Designing an antibody Fv against a YjgF-like protein

The target was a YjgF-like protein from leotiomyceta: MVYVSGSLGIDPSTGRFVEGTVADRTDQIFRNISAILQEAGSSLKNIVKVNIFLTDMSNFQIMNEAYAKNIPEGVKPVRTCVAVKELPFGSDVEIECIAALDAV

The starting Fv, with VH and VL each numbered sequentially, was: VH: QVQLVQSGAEVKKPGASVKLSCKASGFNLNNYAMSWVRQAPGQGLEWMGEILALLGITNYAQKFQGRVTITADTSTSTAYMELSSLRSEDTAVYYCARESSLKTEEDPDQYYLVLDSWGQGTLVTVSS VL: DIQMTQSPSSLSASVGDKVTITCHASQGISKNLAWYQQKPGKAPKPLIYAASTLQSGVPSRFSGGGSGADYTLTISSLQPEDFATYYCQQDYSVSSTFGQGTKVEIK

In silico complex, binder last:
Amino acid sequence: MVYVSGSLGIDPSTGRFVEGTVADRTDQIFRNISAILQEAGSSLKNIVKVNIFLTDMSNFQIMNEAYAKNIPEGVKPVRTCVAVKELPFGSDVEIECIAALDAV
Amino acid sequence: QVQLVQSGAEVKKPGASVKLSCKASGFNLNNYAMSWVRQAPGQGLEWMGEILALLGITNYAQKFQGRVTITADTSTSTAYMELSSLRSEDTAVYYCARESSLKTEEDPDQYYLVLDSWGQGTLVTVSS
Amino acid sequence: DIQMTQSPSSLSASVGDKVTITCHASQGISKNLAWYQQKPGKAPKPLIYAASTLQSGVPSRFSGGGSGADYTLTISSLQPEDFATYYCQQDYSVSSTFGQGTKVEIK
Repeated sequence: MVYVSGSLGIDPSTGRFVEGTVADRTDQIFRNISAILQEAGSSLKNIVKVNIFLTDMSNFQIMNEAYAKNIPEGVKPVRTCVAVKELPFGSDVEIECIAALDAV
Repeated sequence: QVQLVQSGAEVKKPGASVKLSCKASGFNLNNYAMSWVRQAPGQGLEWMGEILALLGITNYAQKFQGRVTITADTSTSTAYMELSSLRSEDTAVYYCARESSLKTEEDPDQYYLVLDSWGQGTLVTVSS
Repeated sequence: DIQMTQSPSSLSASVGDKVTITCHASQGISKNLAWYQQKPGKAPKPLIYAASTLQSGVPSRFSGGGSGADYTLTISSLQPEDFATYYCQQDYSVSSTFGQGTKVEIK
């Protein structure tokens, strides 16, 4: 199993948030998660659990539309989404996940 | 409250290195980028670089690439800046500063940066 | 690197005067600009971020404006405590830069 710690909508080469809505930051989070998973011998299709943290639940619908586009077709991961008071660097969204390794 | 306390003044010879510390209190170092800014006597402010400790990301001004190393120890809430191959023109007061990333109501889709808390500064004198 | 040019380099003004300092960037910076005040022997103090948003506790006589490559800091009625050097800073690029500073002296 691969455990991916909380990921932010930050360009990993610069440390800057991608511009736009929480959807754009969600897209960037999944790009970052995909890179981590691929390096560990896994992929987005192997995600089994997702935790999503928002600083404002009014962003849920916008985040969820981006989330759905990023999750591969097939069996969907189990998911929890909660509101928190604050996130690192003033982020409005953070996502962590657990993924199975690719079959040997 | 938010406080940045820097190490004491240093006197160095050309060719040496210096490593300065900046101890943070009143906030979690993992939640902010930390910048280093210097000011030569009678001169303006010069940005040197930053660290996002949680993410392990550093960014350096081109002028200091290869000579500056910025690190952090989140367990002691301390940022560090090391400058190598010192020259007389490196004589300056060196500041650490906390970087906040903020939105405004006018531009809710964009994050803006500001150095919202500064250390007291550390004088480094480089003389032969 | 994005070059930041402040104007004027220095000025003298009387208490009560309106003071305007400009900051020109070598390219558009999309309001990614902060203003700082520095008094002799002290660390800089933030005044404004996002070109026009006042930092908490900053007197309302300070205001900022501009867009694209051209920005201003205005002190509507200069007070004795406002003599200082003022710096703009762009954070549009990853490599941040400051203007050279504007020294405000009280006549």

All structures were computed, and the binding outcomes drawn from them are predictions rather than measurements.

The first design carried VH N30Q/N59K/D109E. VH Asn30 had grazed target Pro88 and Phe89, VH Asn59 had hydrogen-bonded to the backbone of target Thr14, and VH Asp109 had lain against target Gly20 and Thr21. With these mutations in place, predicted binding fell. Most contacts survived, but VH Lys59 sat near target Arg16, suggesting charge repulsion. The starting Fv remained the incumbent, the best design so far.

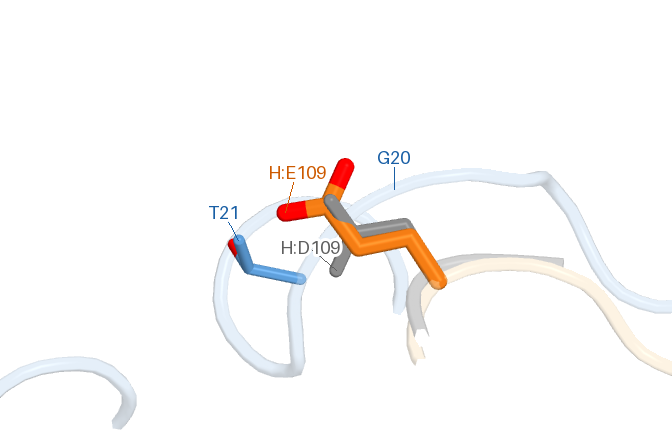
VH D109E beside target Gly20 and Thr21, with the old side chain gray, the new one orange and target residues blue. Each close-up shows one of several predicted models, with close polar atoms joined by dashes; the description keeps to bonds found in a majority of the models.

VL N32F replaced an asparagine with no steady target contact. It left the modeled complex about as stable as before. The phenylalanine found no partner either and was not kept.

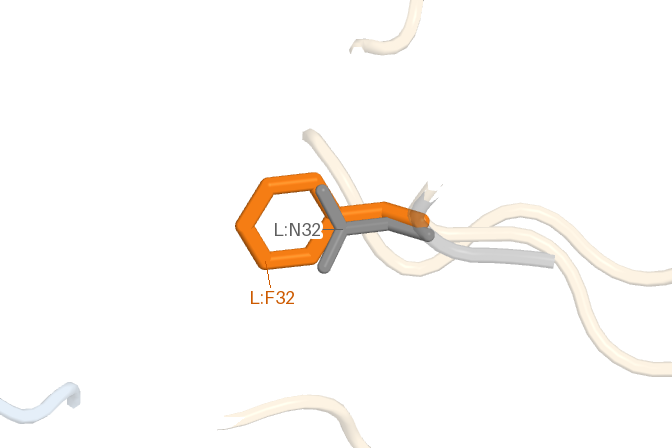
VL N32F, with no target residue near enough to draw.

VL D91T changed a residue whose backbone hydrogen-bonded to target Arg16. Predicted binding held. Threonine preserved that bond, probably because it needed no particular side chain, and the incumbent stayed.

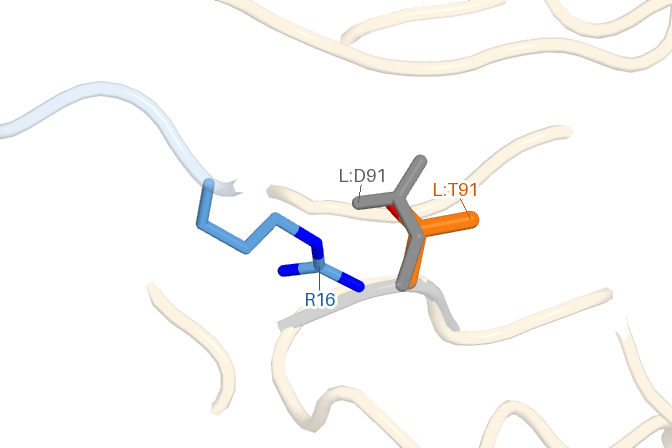
VL D91T beside target Arg16.

VH L52N/N59Q/K103R/L113E altered residues that had, respectively, covered target Gly15 and Phe89, bonded to target Thr14, formed a salt bridge with target Asp92 and leaned on target Arg16. The predicted hold on the target became far looser. No reliable pose emerged, so contacts could not explain the loss, although removing hydrophobic leucines may have contributed.

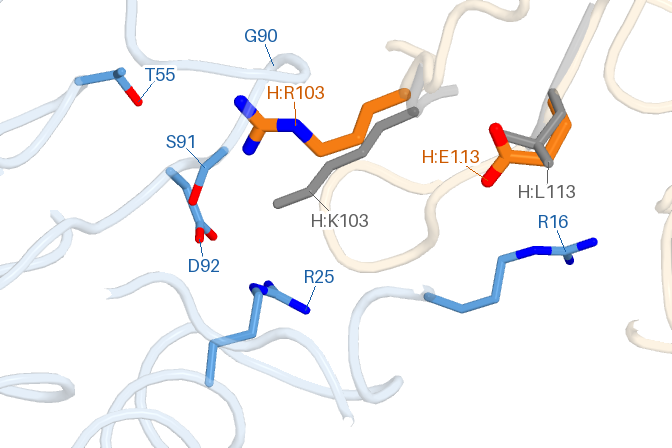
VH K103R/L113E with target Arg16, Arg25 and Asp92.

VH S101N lengthened a CDR-H3 serine that only brushed target Phe17, Phe89 and Gly90. Predicted binding went up. The asparagine rested against target Phe17 and hydrogen-bonded to the backbone of target Phe89, apparently spanning a gap too wide for serine. This design became the incumbent.

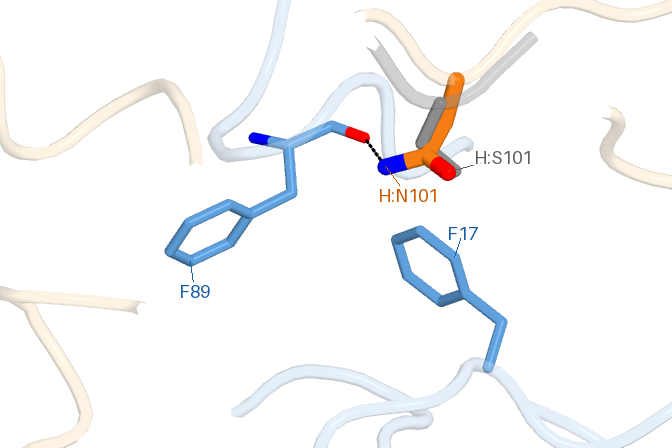
VH S101N with target Phe17 and Phe89.

VL N32F was tried on this new background, where the asparagine still lacked a partner. With it in place, predicted binding stayed level. The ring merely skimmed target Glu19, probably too lightly to matter, and was not retained.

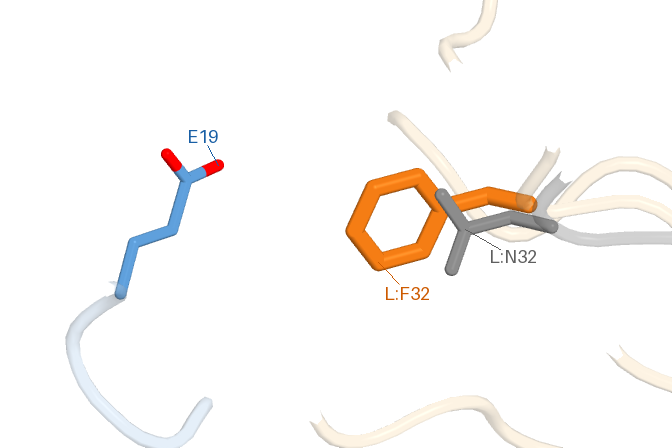
VL N32F beside target Glu19.

VH L52A shortened the CDR-H2 leucine covering target Gly15 and Phe89. It destabilized the modeled complex and was dropped. Alanine still met target Phe89 but no longer reached Gly15, suggesting that leucine's bulk filled useful space.

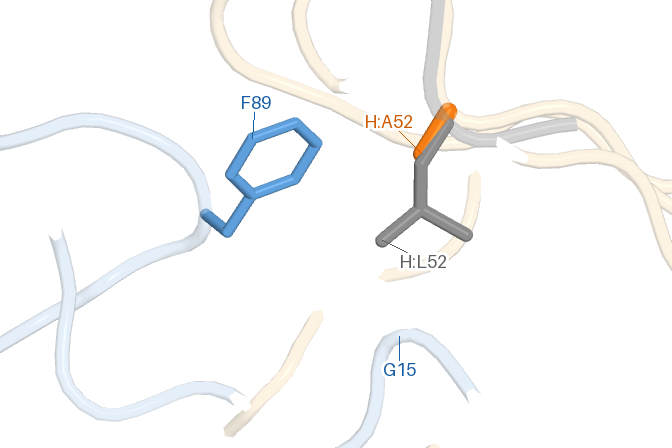
VH L52A with target Gly15 and Phe89.

VL Q55L changed a CDR-H3-independent light-chain loop position, in CDR-L2, that had no lasting target contact. Predicted binding held. Leucine likewise did not engage the target, and the incumbent stood.

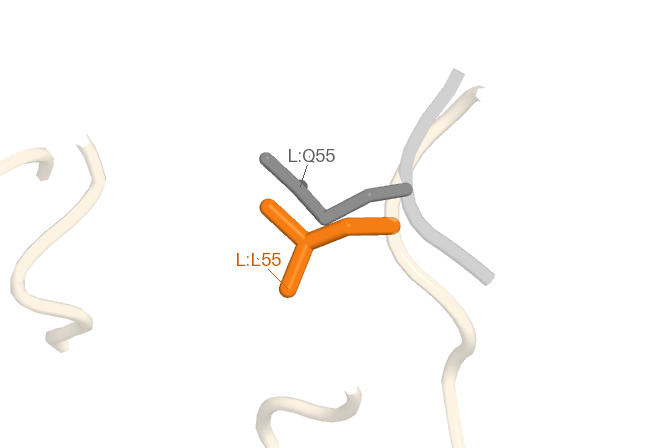
VL Q55L, with no target residue near enough to draw.

Next came VH N31E/L52G/L54F/N59T. VH Asn31, Leu52 and Leu54 had gathered around target Pro88 and Phe89, while VH Asn59 bonded to target Thr14. The predicted grip became far weaker, and the design was discarded. Without a dependable pose the cause was uncertain, though glycine removed even more side chain at VH 52 than alanine had.

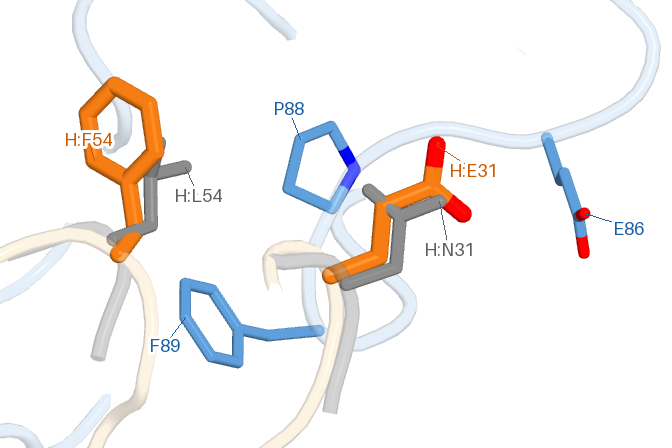
VH N31E/L54F laid onto the incumbent's pose, with target Glu86, Pro88 and Phe89.

VH N31K replaced an asparagine that touched target Pro88 and shared a backbone hydrogen bond with target Phe89. Predicted binding stayed put, as did the incumbent. Lysine kept these interactions, which apparently depended little on the side chain's tip.

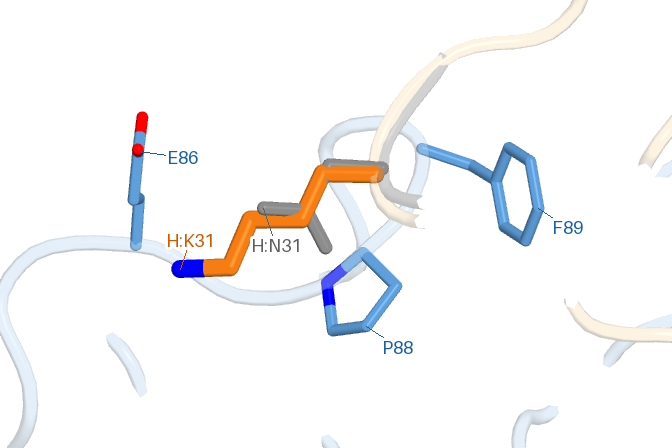
VH N31K with target Glu86, Pro88 and Phe89.

VH L52I/N101S was combined with VL T53N/Y92K. VH Leu52 had contacted target Gly15 and Phe89, and VH Asn101 target Phe17 and Phe89; neither VL residue had a steady partner. With these mutations in place, predicted binding fell sharply, and none was kept. VH Ile52 retained leucine's contacts and VL Lys92 formed a salt bridge with target Glu19, but VH Ser101 lost the bond to target Phe89, and VH Leu54 and Leu55 lost some packing. Undoing the earlier gain at VH 101 probably explained part of the fall.

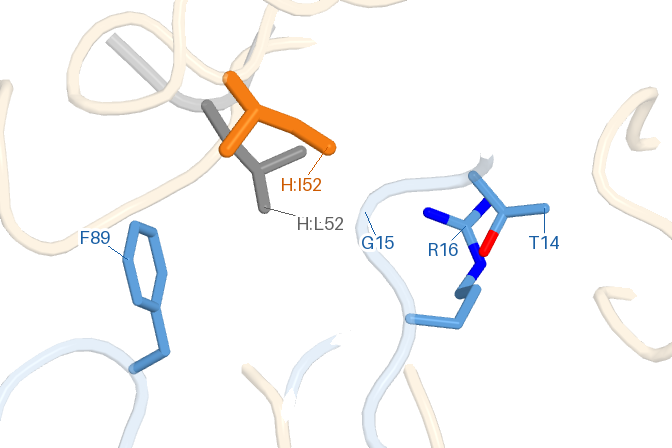
VH L52I with target Thr14, Gly15, Arg16 and Phe89.

VH L55F enlarged a leucine lying against target Ile10 and Phe89. It destabilized the modeled complex and was rejected. The ring kept those neighbors and also reached target Leu8, so the contacts offered no clear explanation.

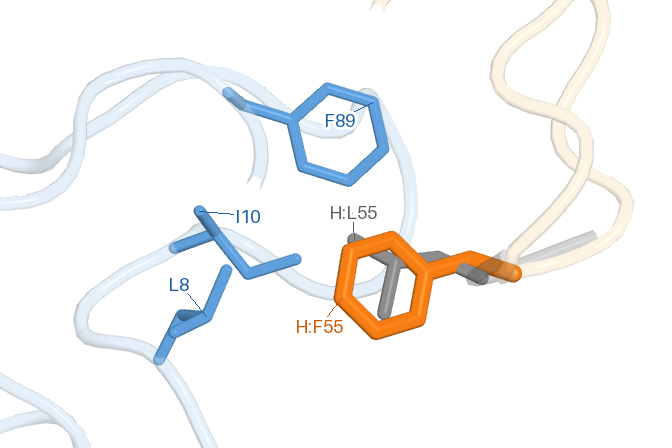
VH L55F with target Leu8, Ile10 and Phe89.

VH T58I/Y111L was paired with VL S30N/N32F. Of the replaced residues, only VH Tyr111 had steadily engaged the target, resting on its Phe17, Arg25 and Gly90 and hydrogen-bonding to its Gly90 and Asp92. Predicted binding improved, and the design became the incumbent. VH Leu111 gave up the hydrogen bonds but stayed against target Phe17 and Arg25. VL Asn30 hydrogen-bonded to target Glu19, while VL Phe32 and VH Gln110 closed around it. Enclosing this glutamate may have outweighed the lost bonds, though no single mutation could be credited.

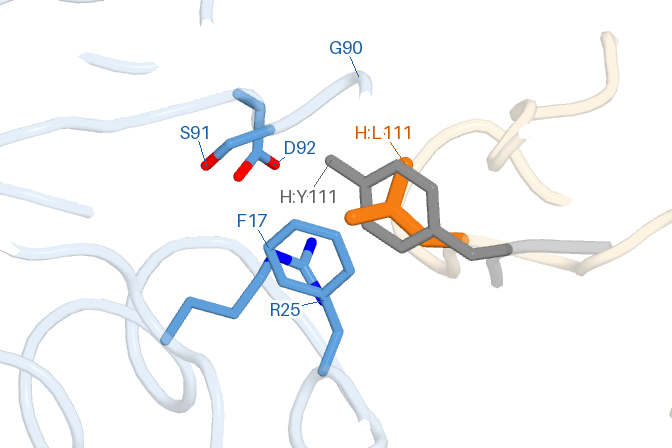
VH Y111L with target Phe17, Arg25, Gly90 and Asp92.

VH N31R/Y32D/L111M followed. VH Asn31 had contacted target Pro88 and Phe89, VH Tyr32 had grazed that phenylalanine, and VH Leu111 had met target Phe17 and Arg25. The predicted hold loosened, so the incumbent remained. The new residues made essentially the same contacts, leaving the decline unexplained.

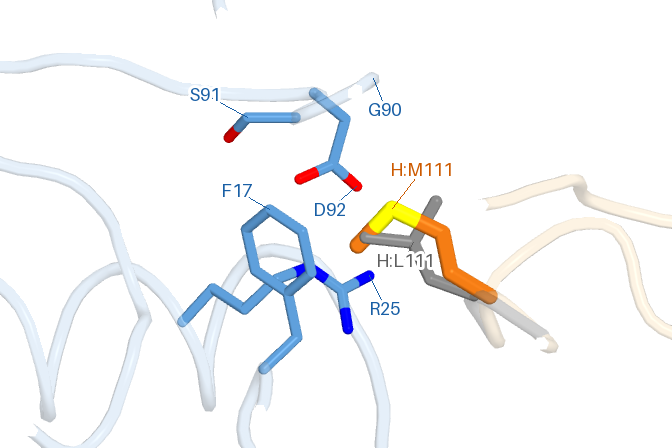
VH L111M with target Phe17, Arg25, Gly90 and Asp92.

VH L52H/D109N/Q110H replaced the leucine on target Gly15 and Phe89, an aspartate contacting target Thr21 and Arg25, and a glutamine contacting target Glu19 and Gly20. Predicted binding went down steeply, and the design was set aside. VH His52 missed target Gly15, VH His110 lost the hydrogen bond to the backbone of target Gly20, and VL Asn30 lost its bond to target Glu19. The rigid histidine rings may have fitted poorly against these loops.

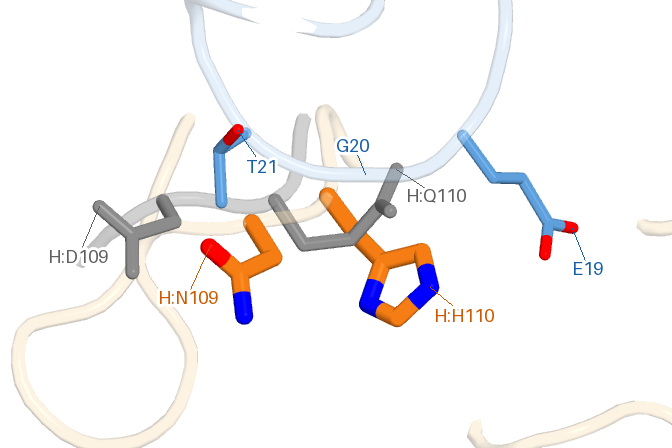
VH D109N/Q110H with target Glu19, Gly20 and Thr21.

VH L54F/L111D/L113K was joined by VL Y92S. VH Leu54 had covered target Pro88 and Phe89, VH Leu111 had touched target Phe17 and Arg25, VH Leu113 had lost its partner, and VL Tyr92 now hydrogen-bonded to target Glu19. With these mutations in place, predicted binding fell far below the incumbent's, and none was retained. The pose shifted: VH Phe54 gained target Gly6, Leu8 and Glu94, and VH Lys113 bonded to target Gly15, but VL Ser92 lost target Glu19 and VH Glu50 lost its salt bridge with target Arg16. Placing charged VH Asp111 against target Phe17 was plausibly costly too.

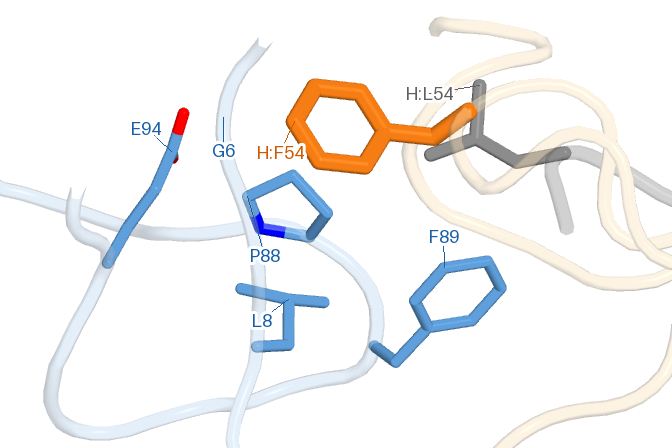
VH L54F with target Gly6, Leu8, Pro88, Phe89 and Glu94.

VH T104S was combined with VL Y92K/S95P. Among the old residues only VL Tyr92 had a steady contact, its hydrogen bond to target Glu19. The mutations stabilized the modeled complex and were kept. VL Lys92 lay along target Glu19 and formed a salt bridge with it, while VH Ser104 and VL Pro95 had no steady partners. Charge pairing was a plausible cause, although proline might also have stiffened CDR-L3, and the same bridge had not rescued the earlier design containing VL Y92K.

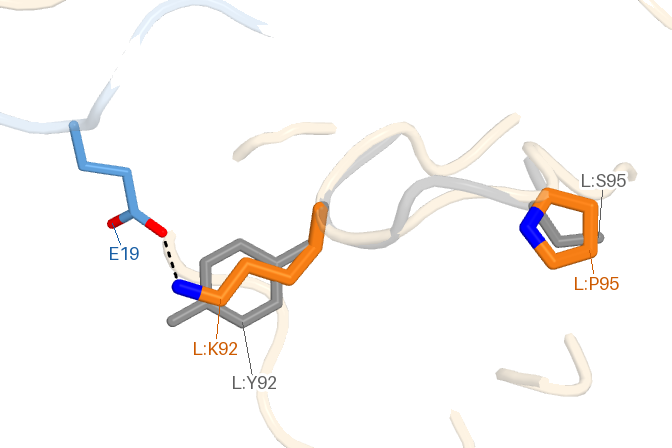
VL Y92K/S95P with target Glu19.

This design was the best overall and was predicted to bind far better than the start. It carried VH T58I/S101N/T104S/Y111L and VL S30N/N32F/Y92K/S95P: VH: QVQLVQSGAEVKKPGASVKLSCKASGFNLNNYAMSWVRQAPGQGLEWMGEILALLGIINYAQKFQGRVTITADTSTSTAYMELSSLRSEDTAVYYCARESNLKSEEDPDQLYLVLDSWGQGTLVTVSS VL: DIQMTQSPSSLSASVGDKVTITCHASQGINKFLAWYQQKPGKAPKPLIYAASTLQSGVPSRFSGGGSGADYTLTISSLQPEDFATYYCQQDKSVPSTFGQGTKVEIK

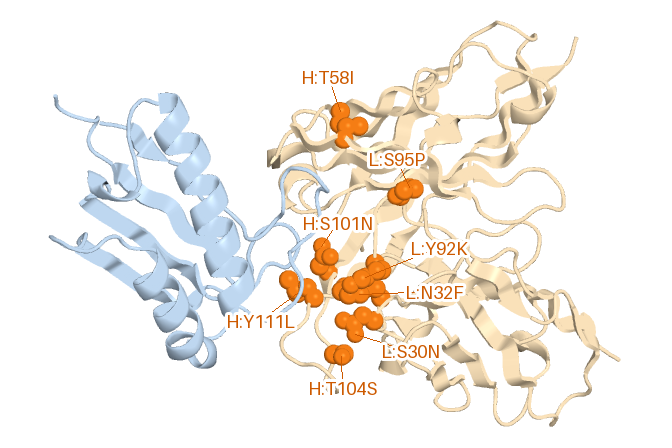
The final complex, with the target pale blue, the binder pale orange and side chains that differ from the start as orange spheres.

Against this target, the predictions favored medium-sized aliphatic side chains over the nonpolar patch formed by its Ile10, Gly15, Pro88 and Phe89, supplied by VH Leu52, Leu54, Leu55 and Ile57. VH Leu111 similarly covered target Phe17 and Arg25. Exposed target backbone suited amides: VH Asn59 at target Thr14, VH Gln110 at target Gly20, and VH Asn101, the only gain isolated by a single mutation, at target Phe89. VH 31 bonded through its own backbone and tolerated lysine.

The favored design also matched the target's charges. VH Glu50 and VL Asp91 paired with target Arg16, VH Lys103 with target Asp92, and VL Lys92, supported by VL Asn30 and Phe32, with target Glu19.

The predictions argued against shrinking VH 52, placing phenylalanine at VH 55 or returning to serine at VH 101. Less certainly, since the mutations came in groups, they disfavored lysine at VH 59, phenylalanine at VH 54, histidine at VH 110 and aspartate at VH 111.